Biochemist: The target is the bacterial ATP-dependent Clp protease adapter protein ClpS: MGASTSTIQKTRVKVKEPKRYKVIMHNDDFTSMEFVIFVLMNIFNKNEMEANDLMMKVHKGGSAIVGTYSYDIAKSKMEKTTALARQEGFPFKVTIEVV

The starting design is a 94-residue minibinder: GEEEAKRLLQALVRRHPRLYEEAERAGPSQDLEAVLAELEAGEESLEGRKRLVILAFYQLRRLKRAGEDPERIAALRERIIAQARRVLAEDDRQ

Predicted structure:
């Protein structure tokens, strides 16, 4: 009677693509349109036409996705935008959400 | 009116950004009428009243988005404005 005590398991680790996060701007009726355009151009690297289009989507639609990034980049842009908004006295809300 | 409320909230948020974040995180658990009654009683410290004014603006926004009667929104707004003016004037004297 023989029993094998050795079990070799091949654990295949699948390489997972990093999750992507969308950054969402929310309308609040207090934050100026000029501030939103400034942030879109300078933090989210939009050109003027794109920034105006997105600002109008936020204003008219209540919210808009303004970019999709890795977690660390999305969080950094959200935090920078929020800090700048508060420095300027705006209650502007920016969130991130997994795609 | 709305323009004055925007100006006063902007001034408060610029001075006290952490208080706005605290009010937003707290959410809709506090009754705006109770907040205003507490402010109008006048017994809170200056710092406490700043916090309550910011919370009141946040809760007013939530009521407006929830479809509250516009005349009630306007009346509540003027009460918050009155308190915001008082706390900012007192803050300026510090």
């Amino acid at each position: 009677m023989g029993a094998s005590t050795s079990t070799i398991q091949k654990t295949r680790v699948k390489v997972k693509e990093p999750k992507r996060y969308k950054v969402i701007m929310h309308n609040d009726d207090f934050t100026s349109m000029e501030f939103v355009i400034f942030v879109l151009m300078n933090i989210f690297n939009k050109n003027e036409m794109e920034a105006n289009d997105l600002m109008m989507k936020v204003h008219k639609g209540g919210s808009a996705i303004v970019g999709t990034y890795s977690y660390d980049i999305a969080k950094s842009k959200m935090e920078k935008t929020t800090a700048l908004a508060r420095q300027e006295g705006f209650p502007f809300k920016v969130t991130i959400e997994v795609v | 009116g709305e323009e004055e409320a925007k100006r006063l909230l902007q001034a408060l948020v610029r001075r006290h950004p952490r208080l706005y974040e605290e009010a937003e995180r707290a959410g809709p658990s506090q009754d705006l009428e109770a907040v205003l009654a507490e402010l109008e009683a006048g017994e809170e410290s200056l710092e406490g009243r700043k916090r309550l004014v910011i919370l009141a603006f946040y809760q007013l926004r939530r009521l407006k988005r929830a479809g509250e009667d516009p005349e009630r929104i306007a009346a509540l707004r003027e009460r918050i404005i009155a308190q915001a003016r008082r706390v900012l004037a007192e803050d300026d004297r510090q």

Where do the two meet?

Structural biologist: The site on ClpS comprises loop residues Asn27 to Phe30, helical residues Arg86 to Glu88, and the following loop's Gly89, Phe90, Pro91 and Lys93. The binder faces it with helices 1, 2 and 4 and the loop residue Pro17. All the structures and outcomes here are computed predictions, and none has been verified experimentally. Each mutant is compared with the reference, meaning the best design so far.

Biochemist: What does R14K do, in the binder's helix 1?

Structural biologist: Predicted binding is essentially unchanged, so the reference stays. Arg14 hydrogen-bonds to the backbone of target Glu88, whereas lysine only grazes target Arg86, Gln87 and Gly89. The retained positive charge, or a new salt bridge from binder Lys64 to target Asp29, may offset the lost bond.

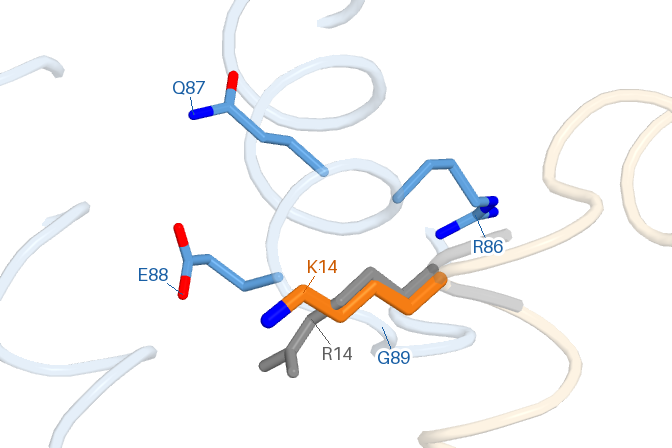
R14K beside target Arg86 to Gly89, with the old side chain gray, the new one orange and target residues blue. These views use one predicted model apiece and draw its polar contacts as dashes; the description keeps to bonds found in a majority of the models.

Biochemist: And L9D, in the same helix?

Structural biologist: It is predicted to diminish binding sharply. Leu9 rests against target Phe30, and with aspartate the binder cannot be placed reliably. A charged carboxylate is probably a poor partner for that aromatic ring.

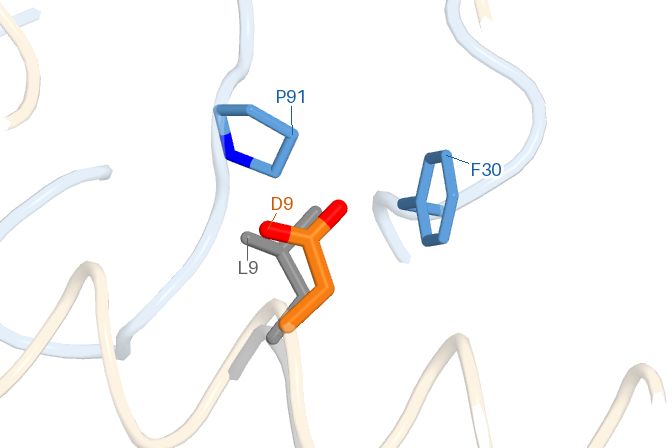
L9D overlaid on the reference pose, with target Phe30 and Pro91.

Biochemist: How does Q10S fare, one position along?

Structural biologist: It underperforms badly in silico. Gln10 hydrogen-bonds to the backbone of target Glu88 and lies against Gly89 and Phe90. The mutant's placement is uncertain, but serine is plausibly too short to span those contacts.

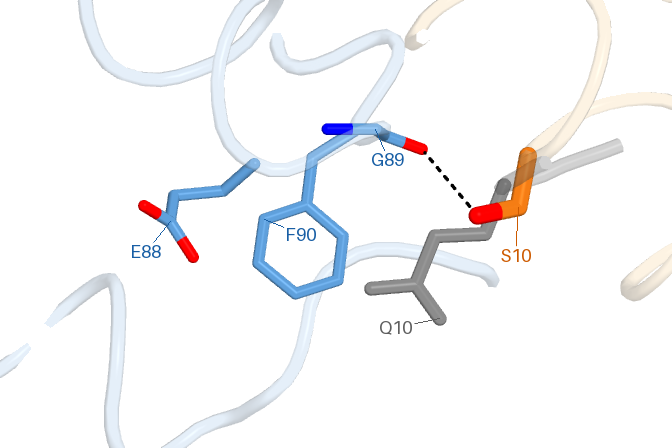
Q10S with target Glu88, Gly89 and Phe90.

Biochemist: What about alanine at position 9, L9A?

Structural biologist: That is expected to reduce affinity greatly, and no dependable binding arrangement emerges. Alanine adds no charge, which suggests that covering target Phe30 takes leucine's bulk as well as its nonpolar character.

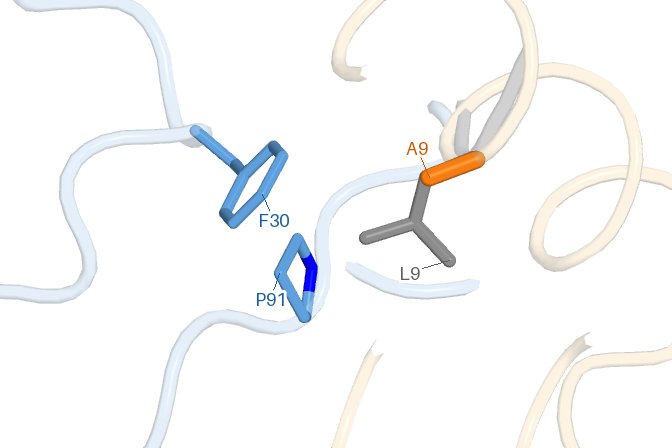
L9A superimposed on the reference pose, near target Phe30 and Pro91.

Biochemist: What happens with Q10N?

Structural biologist: Predicted binding diminishes steeply, leaving the complex poorly defined. Asparagine keeps the amide but is one methylene shorter, so it may fail to reach the backbone of target Glu88.

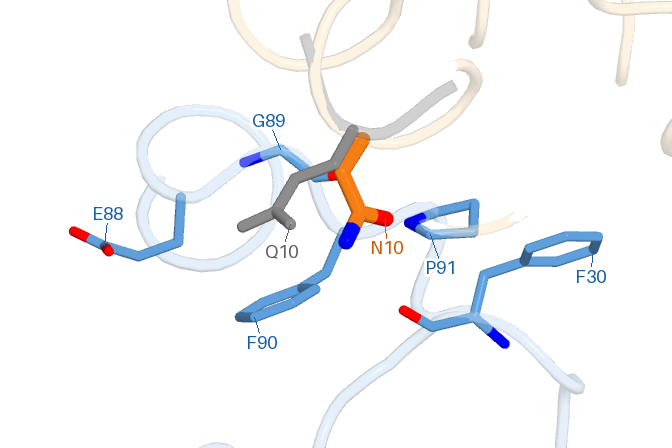
Q10N among target Phe30 and Glu88 to Pro91.

Biochemist: And R14Q, back at position 14?

Structural biologist: This mutant underperforms in silico, with no trustworthy pose. Glutamine could in principle replace arginine's hydrogen bond to target Glu88, but it is neutral. Since lysine is tolerated, positive charge may be what matters near that acidic residue.

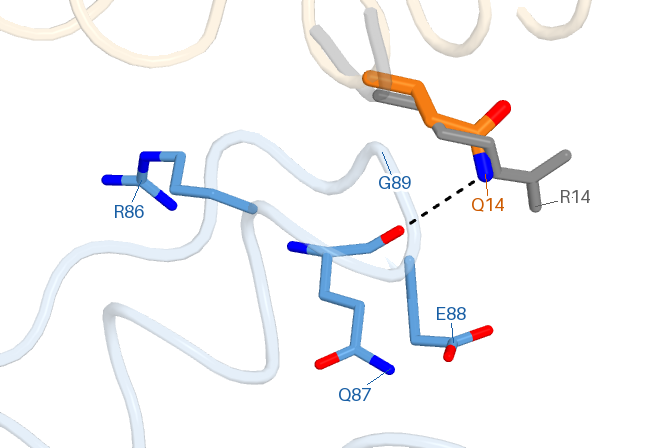
R14Q alongside target Arg86 to Gly89.

Biochemist: How does R14S compare with the reference?

Structural biologist: A large reduction in affinity is expected. The binder's position is unresolved, but serine has neither arginine's charge nor its reach toward target Glu88, which could explain a heavier penalty than glutamine's.

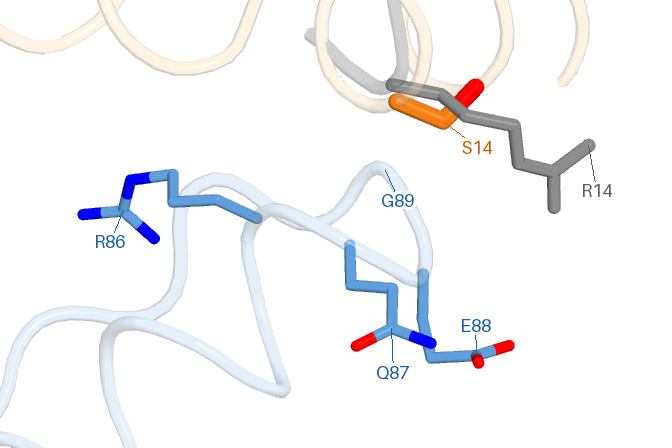
R14S facing target Arg86 to Gly89.

Biochemist: What does E21D do, in helix 2?

Structural biologist: It performs on a par with the reference in silico and is not adopted here. Aspartate preserves Glu21's salt bridge to target Arg86 and also nestles against that residue. Binder Lys64 gains a salt bridge to target Asp29, with no evident net benefit.

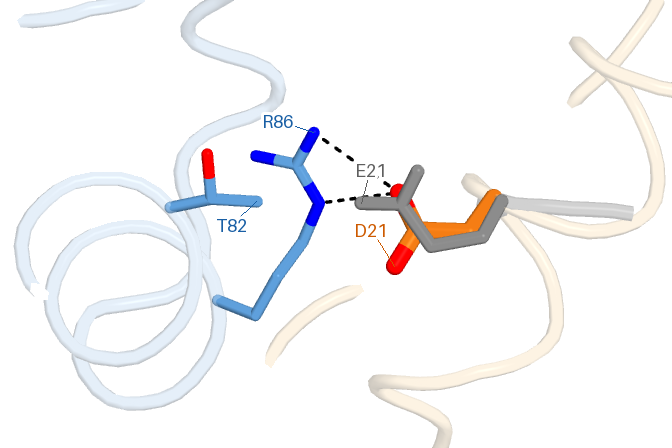
E21D with target Thr82 and Arg86.

Biochemist: And V13S, in helix 1?

Structural biologist: The edit is predicted to diminish binding. Valine fits against target Arg86 and Gly89, while the serine mutant has no settled placement. A small hydroxyl side chain probably cannot replace that nonpolar surface.

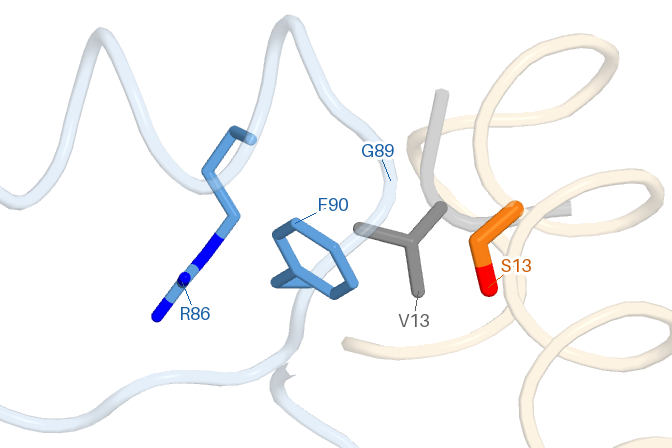
V13S near target Arg86, Gly89 and Phe90.

Biochemist: What about K6I, earlier in that helix?

Structural biologist: It underperforms by a wide margin in silico. Lys6 lies along target Phe30, and the mutant cannot be positioned with confidence. Isoleucine is hydrophobic, but its short, branched shape may follow the ring less well than lysine's flexible chain, and it also removes a charge.

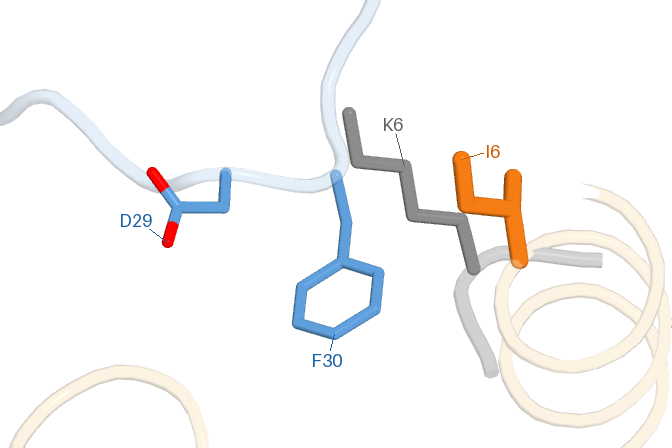
K6I beside target Asp29 and Phe30.

Biochemist: How does methionine do at position 10, Q10M?

Structural biologist: It is expected to reduce affinity severely, and the pose is unreliable. Methionine roughly matches glutamine's length but cannot donate a hydrogen bond to the backbone of target Glu88. Reach alone seems insufficient.

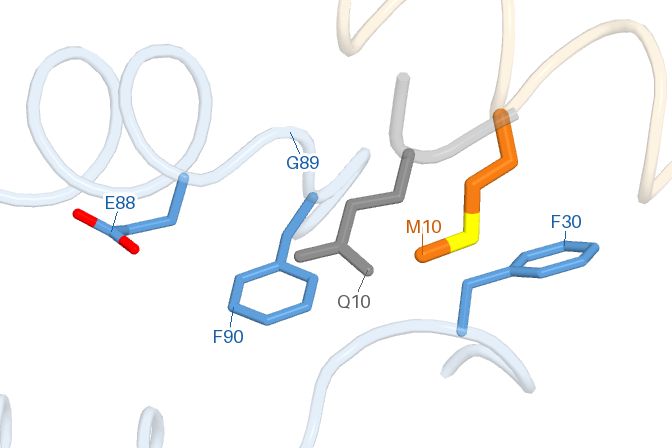
Q10M with target Phe30, Glu88, Gly89 and Phe90.

Biochemist: And an aromatic residue at position 9, L9F?

Structural biologist: Predicted binding diminishes, though less than with alanine or aspartate. Without a well-defined complex the reason is tentative: phenylalanine keeps nonpolar bulk, but its rigid ring may fit target Phe30 less well than leucine does.

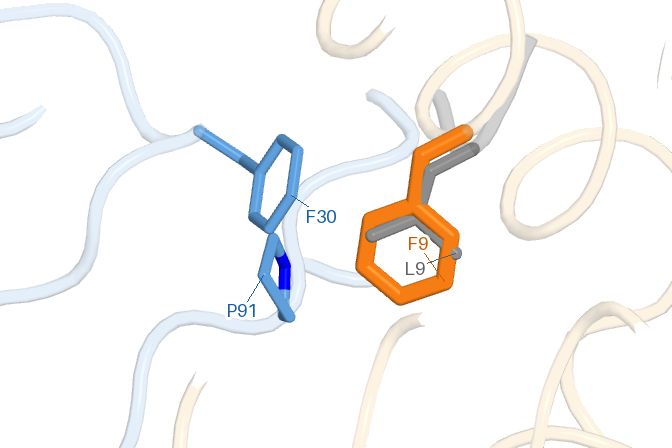
L9F next to target Phe30 and Pro91.

Biochemist: What does R61Q do, in helix 4?

Structural biologist: It is predicted to boost binding, and this mutant becomes the reference. Arg61 hydrogen-bonds to the backbone of target Asn27. Glutamine bonds to the backbone of Asp29 instead, while keeping contact with Asp28, so the shorter side chain may suit this loop better. Binder Lys64 also gains its salt bridge to target Asp29, though that appears in R14K and E21D without an overall gain.

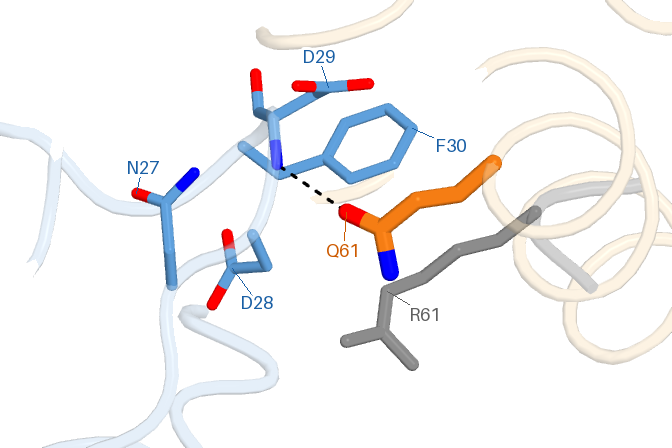
R61Q against target Asn27 to Phe30.

Biochemist: With Gln61 in place, what about Q10R?

Structural biologist: Expected affinity holds steady, and Gln10 stays. Arginine retains the backbone hydrogen bond to target Glu88 and the contacts with Gly89 and Phe90, adding a salt bridge to Glu88. Taken with serine, asparagine and methionine, this suggests the position needs both length and a hydrogen-bond donor.

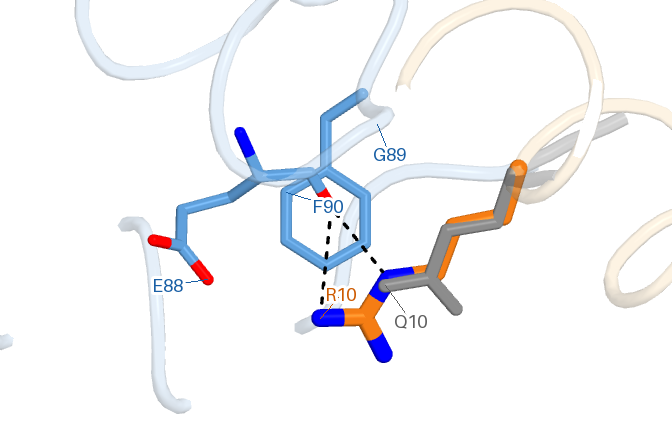
Q10R with target Glu88, Gly89 and Phe90.

Biochemist: How does V13N fare?

Structural biologist: It underperforms the reference in silico. Asparagine still touches target Gly89 and hydrogen-bonds to its backbone, but both this position and binder Pro17 lose contact with target Arg86. Binder Arg14 gains a salt bridge to target Glu88, and binder Gln61 settles against target Asp29. These additions apparently cannot replace valine's nonpolar fit, consistent with V13S.

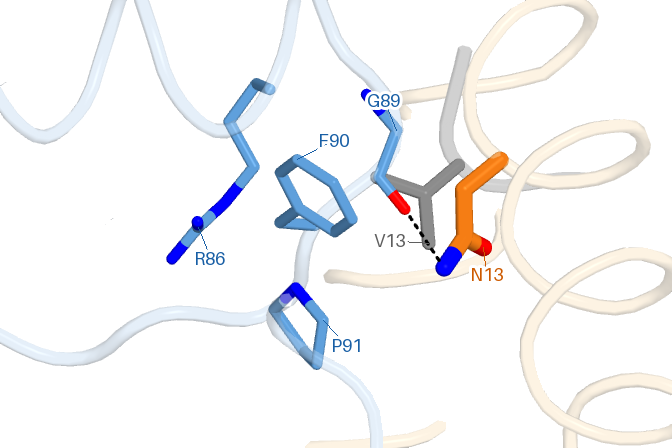
V13N near target Arg86 and Gly89 to Pro91.

Biochemist: And Y20W, in helix 2?

Structural biologist: This edit is expected to enhance affinity and is carried forward with R61Q. In the reference, Tyr20 touches target Arg86 and Pro91 and hydrogen-bonds to the Pro91 backbone. Tryptophan keeps only the packing against Pro91, while binder Gln61 gains contact with target Phe30. The broader indole may cover the proline ring well enough to outweigh the lost bond.

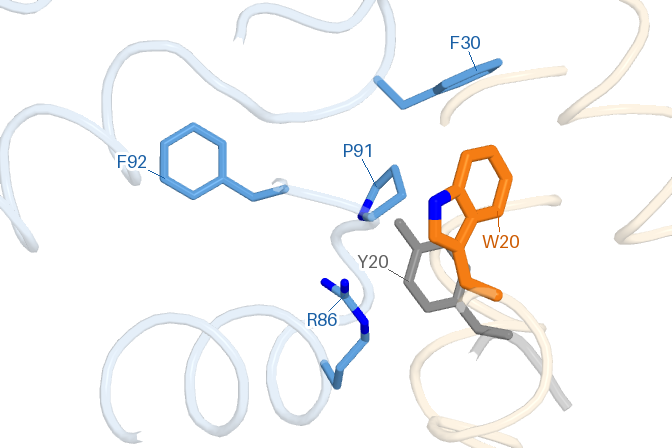
Y20W among target Phe30, Arg86, Pro91 and Phe92.

Biochemist: What does E21D do on this background?

Structural biologist: Here it outperforms the reference in silico and is kept. Aspartate gives up the packing that Glu21 now makes against target Arg86 but preserves the salt bridge, and binder Glu24 gains one to target Lys93. That new pairing may explain the benefit. The same edit is neutral in the starting design, so its value appears to depend on the surrounding residues.

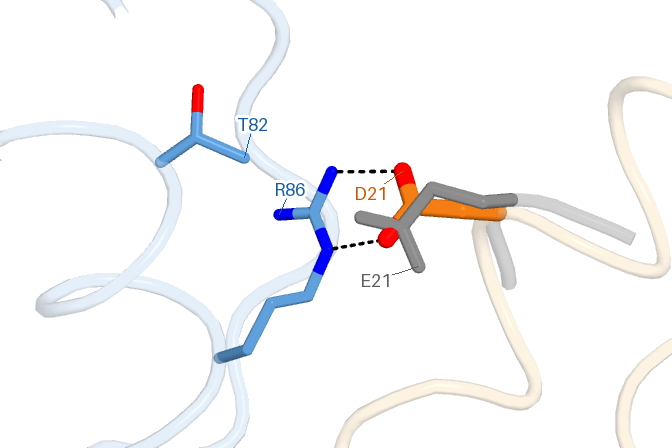
E21D beside target Thr82 and Arg86.

Biochemist: And Q10R, with Trp20 and Asp21 also present?

Structural biologist: Predicted binding is again about level, so the reference keeps glutamine. Arginine reproduces its contacts with target Glu88, Gly89 and Phe90 and adds the Glu88 salt bridge. The cost of stripping water from the charges may cancel their attraction.

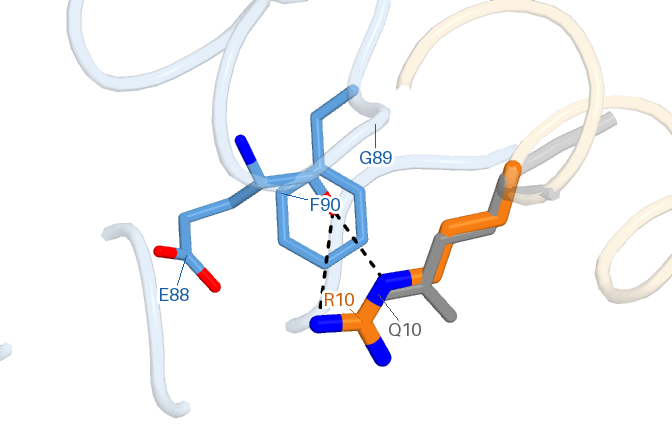
Q10R facing target Glu88, Gly89 and Phe90.

Biochemist: What about K6Y?

Structural biologist: It is predicted to diminish binding drastically and is not kept. Tyrosine maintains lysine's contact with target Phe30 and adds one with Asp29, so the contacts do not explain the drop. Like isoleucine, it removes a flexible, positive side chain near an acidic loop, which may be the shared problem.

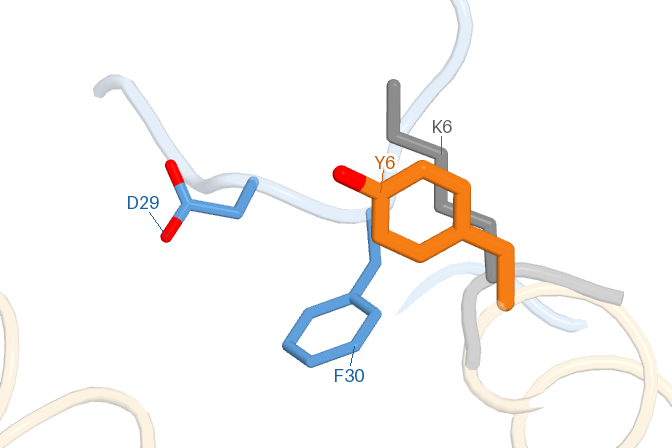
K6Y with target Asp29 and Phe30.

Biochemist: Which design is best overall?

Structural biologist: The one combining Y20W, E21D and R61Q, which far outperforms the start in silico and has a confidently predicted interface: GEEEAKRLLQALVRRHPRLWDEAERAGPSQDLEAVLAELEAGEESLEGRKRLVILAFYQLQRLKRAGEDPERIAALRERIIAQARRVLAEDDRQ

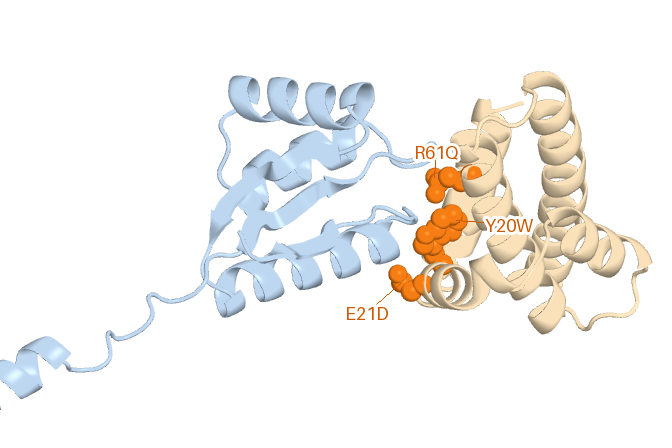
The final complex, with ClpS pale blue, the binder pale orange and the Y20W, E21D and R61Q side chains as orange spheres.

Biochemist: So what does this target want from a binder?

Structural biologist: The predictions favor a closely matched helix 1. Against target Phe30 they prefer flexible, positive Lys6 and aliphatic Leu9, and against target Arg86 and Gly89, nonpolar Val13. Near target Glu88, binder position 10 does best with a long hydrogen-bond donor, glutamine or arginine, and position 14 with a positive side chain, arginine or lysine.

On helix 2 they favor a broad aromatic, Trp20, over target Pro91, with acidic Asp21 and Glu24 pairing with target Arg86 and Lys93. On helix 4, Lys64 pairs with target Asp29, and Arg65 bonds to the backbone of target Asn27. Glutamine is preferred to arginine at binder position 61, although it shows no clear contact in the final complex, so its benefit may be indirect.

The predictions argue against isoleucine or tyrosine at binder position 6, a small, acidic or aromatic residue at 9, a short side chain or one lacking a donor at 10, a small polar residue at 13, and loss of the charge at 14.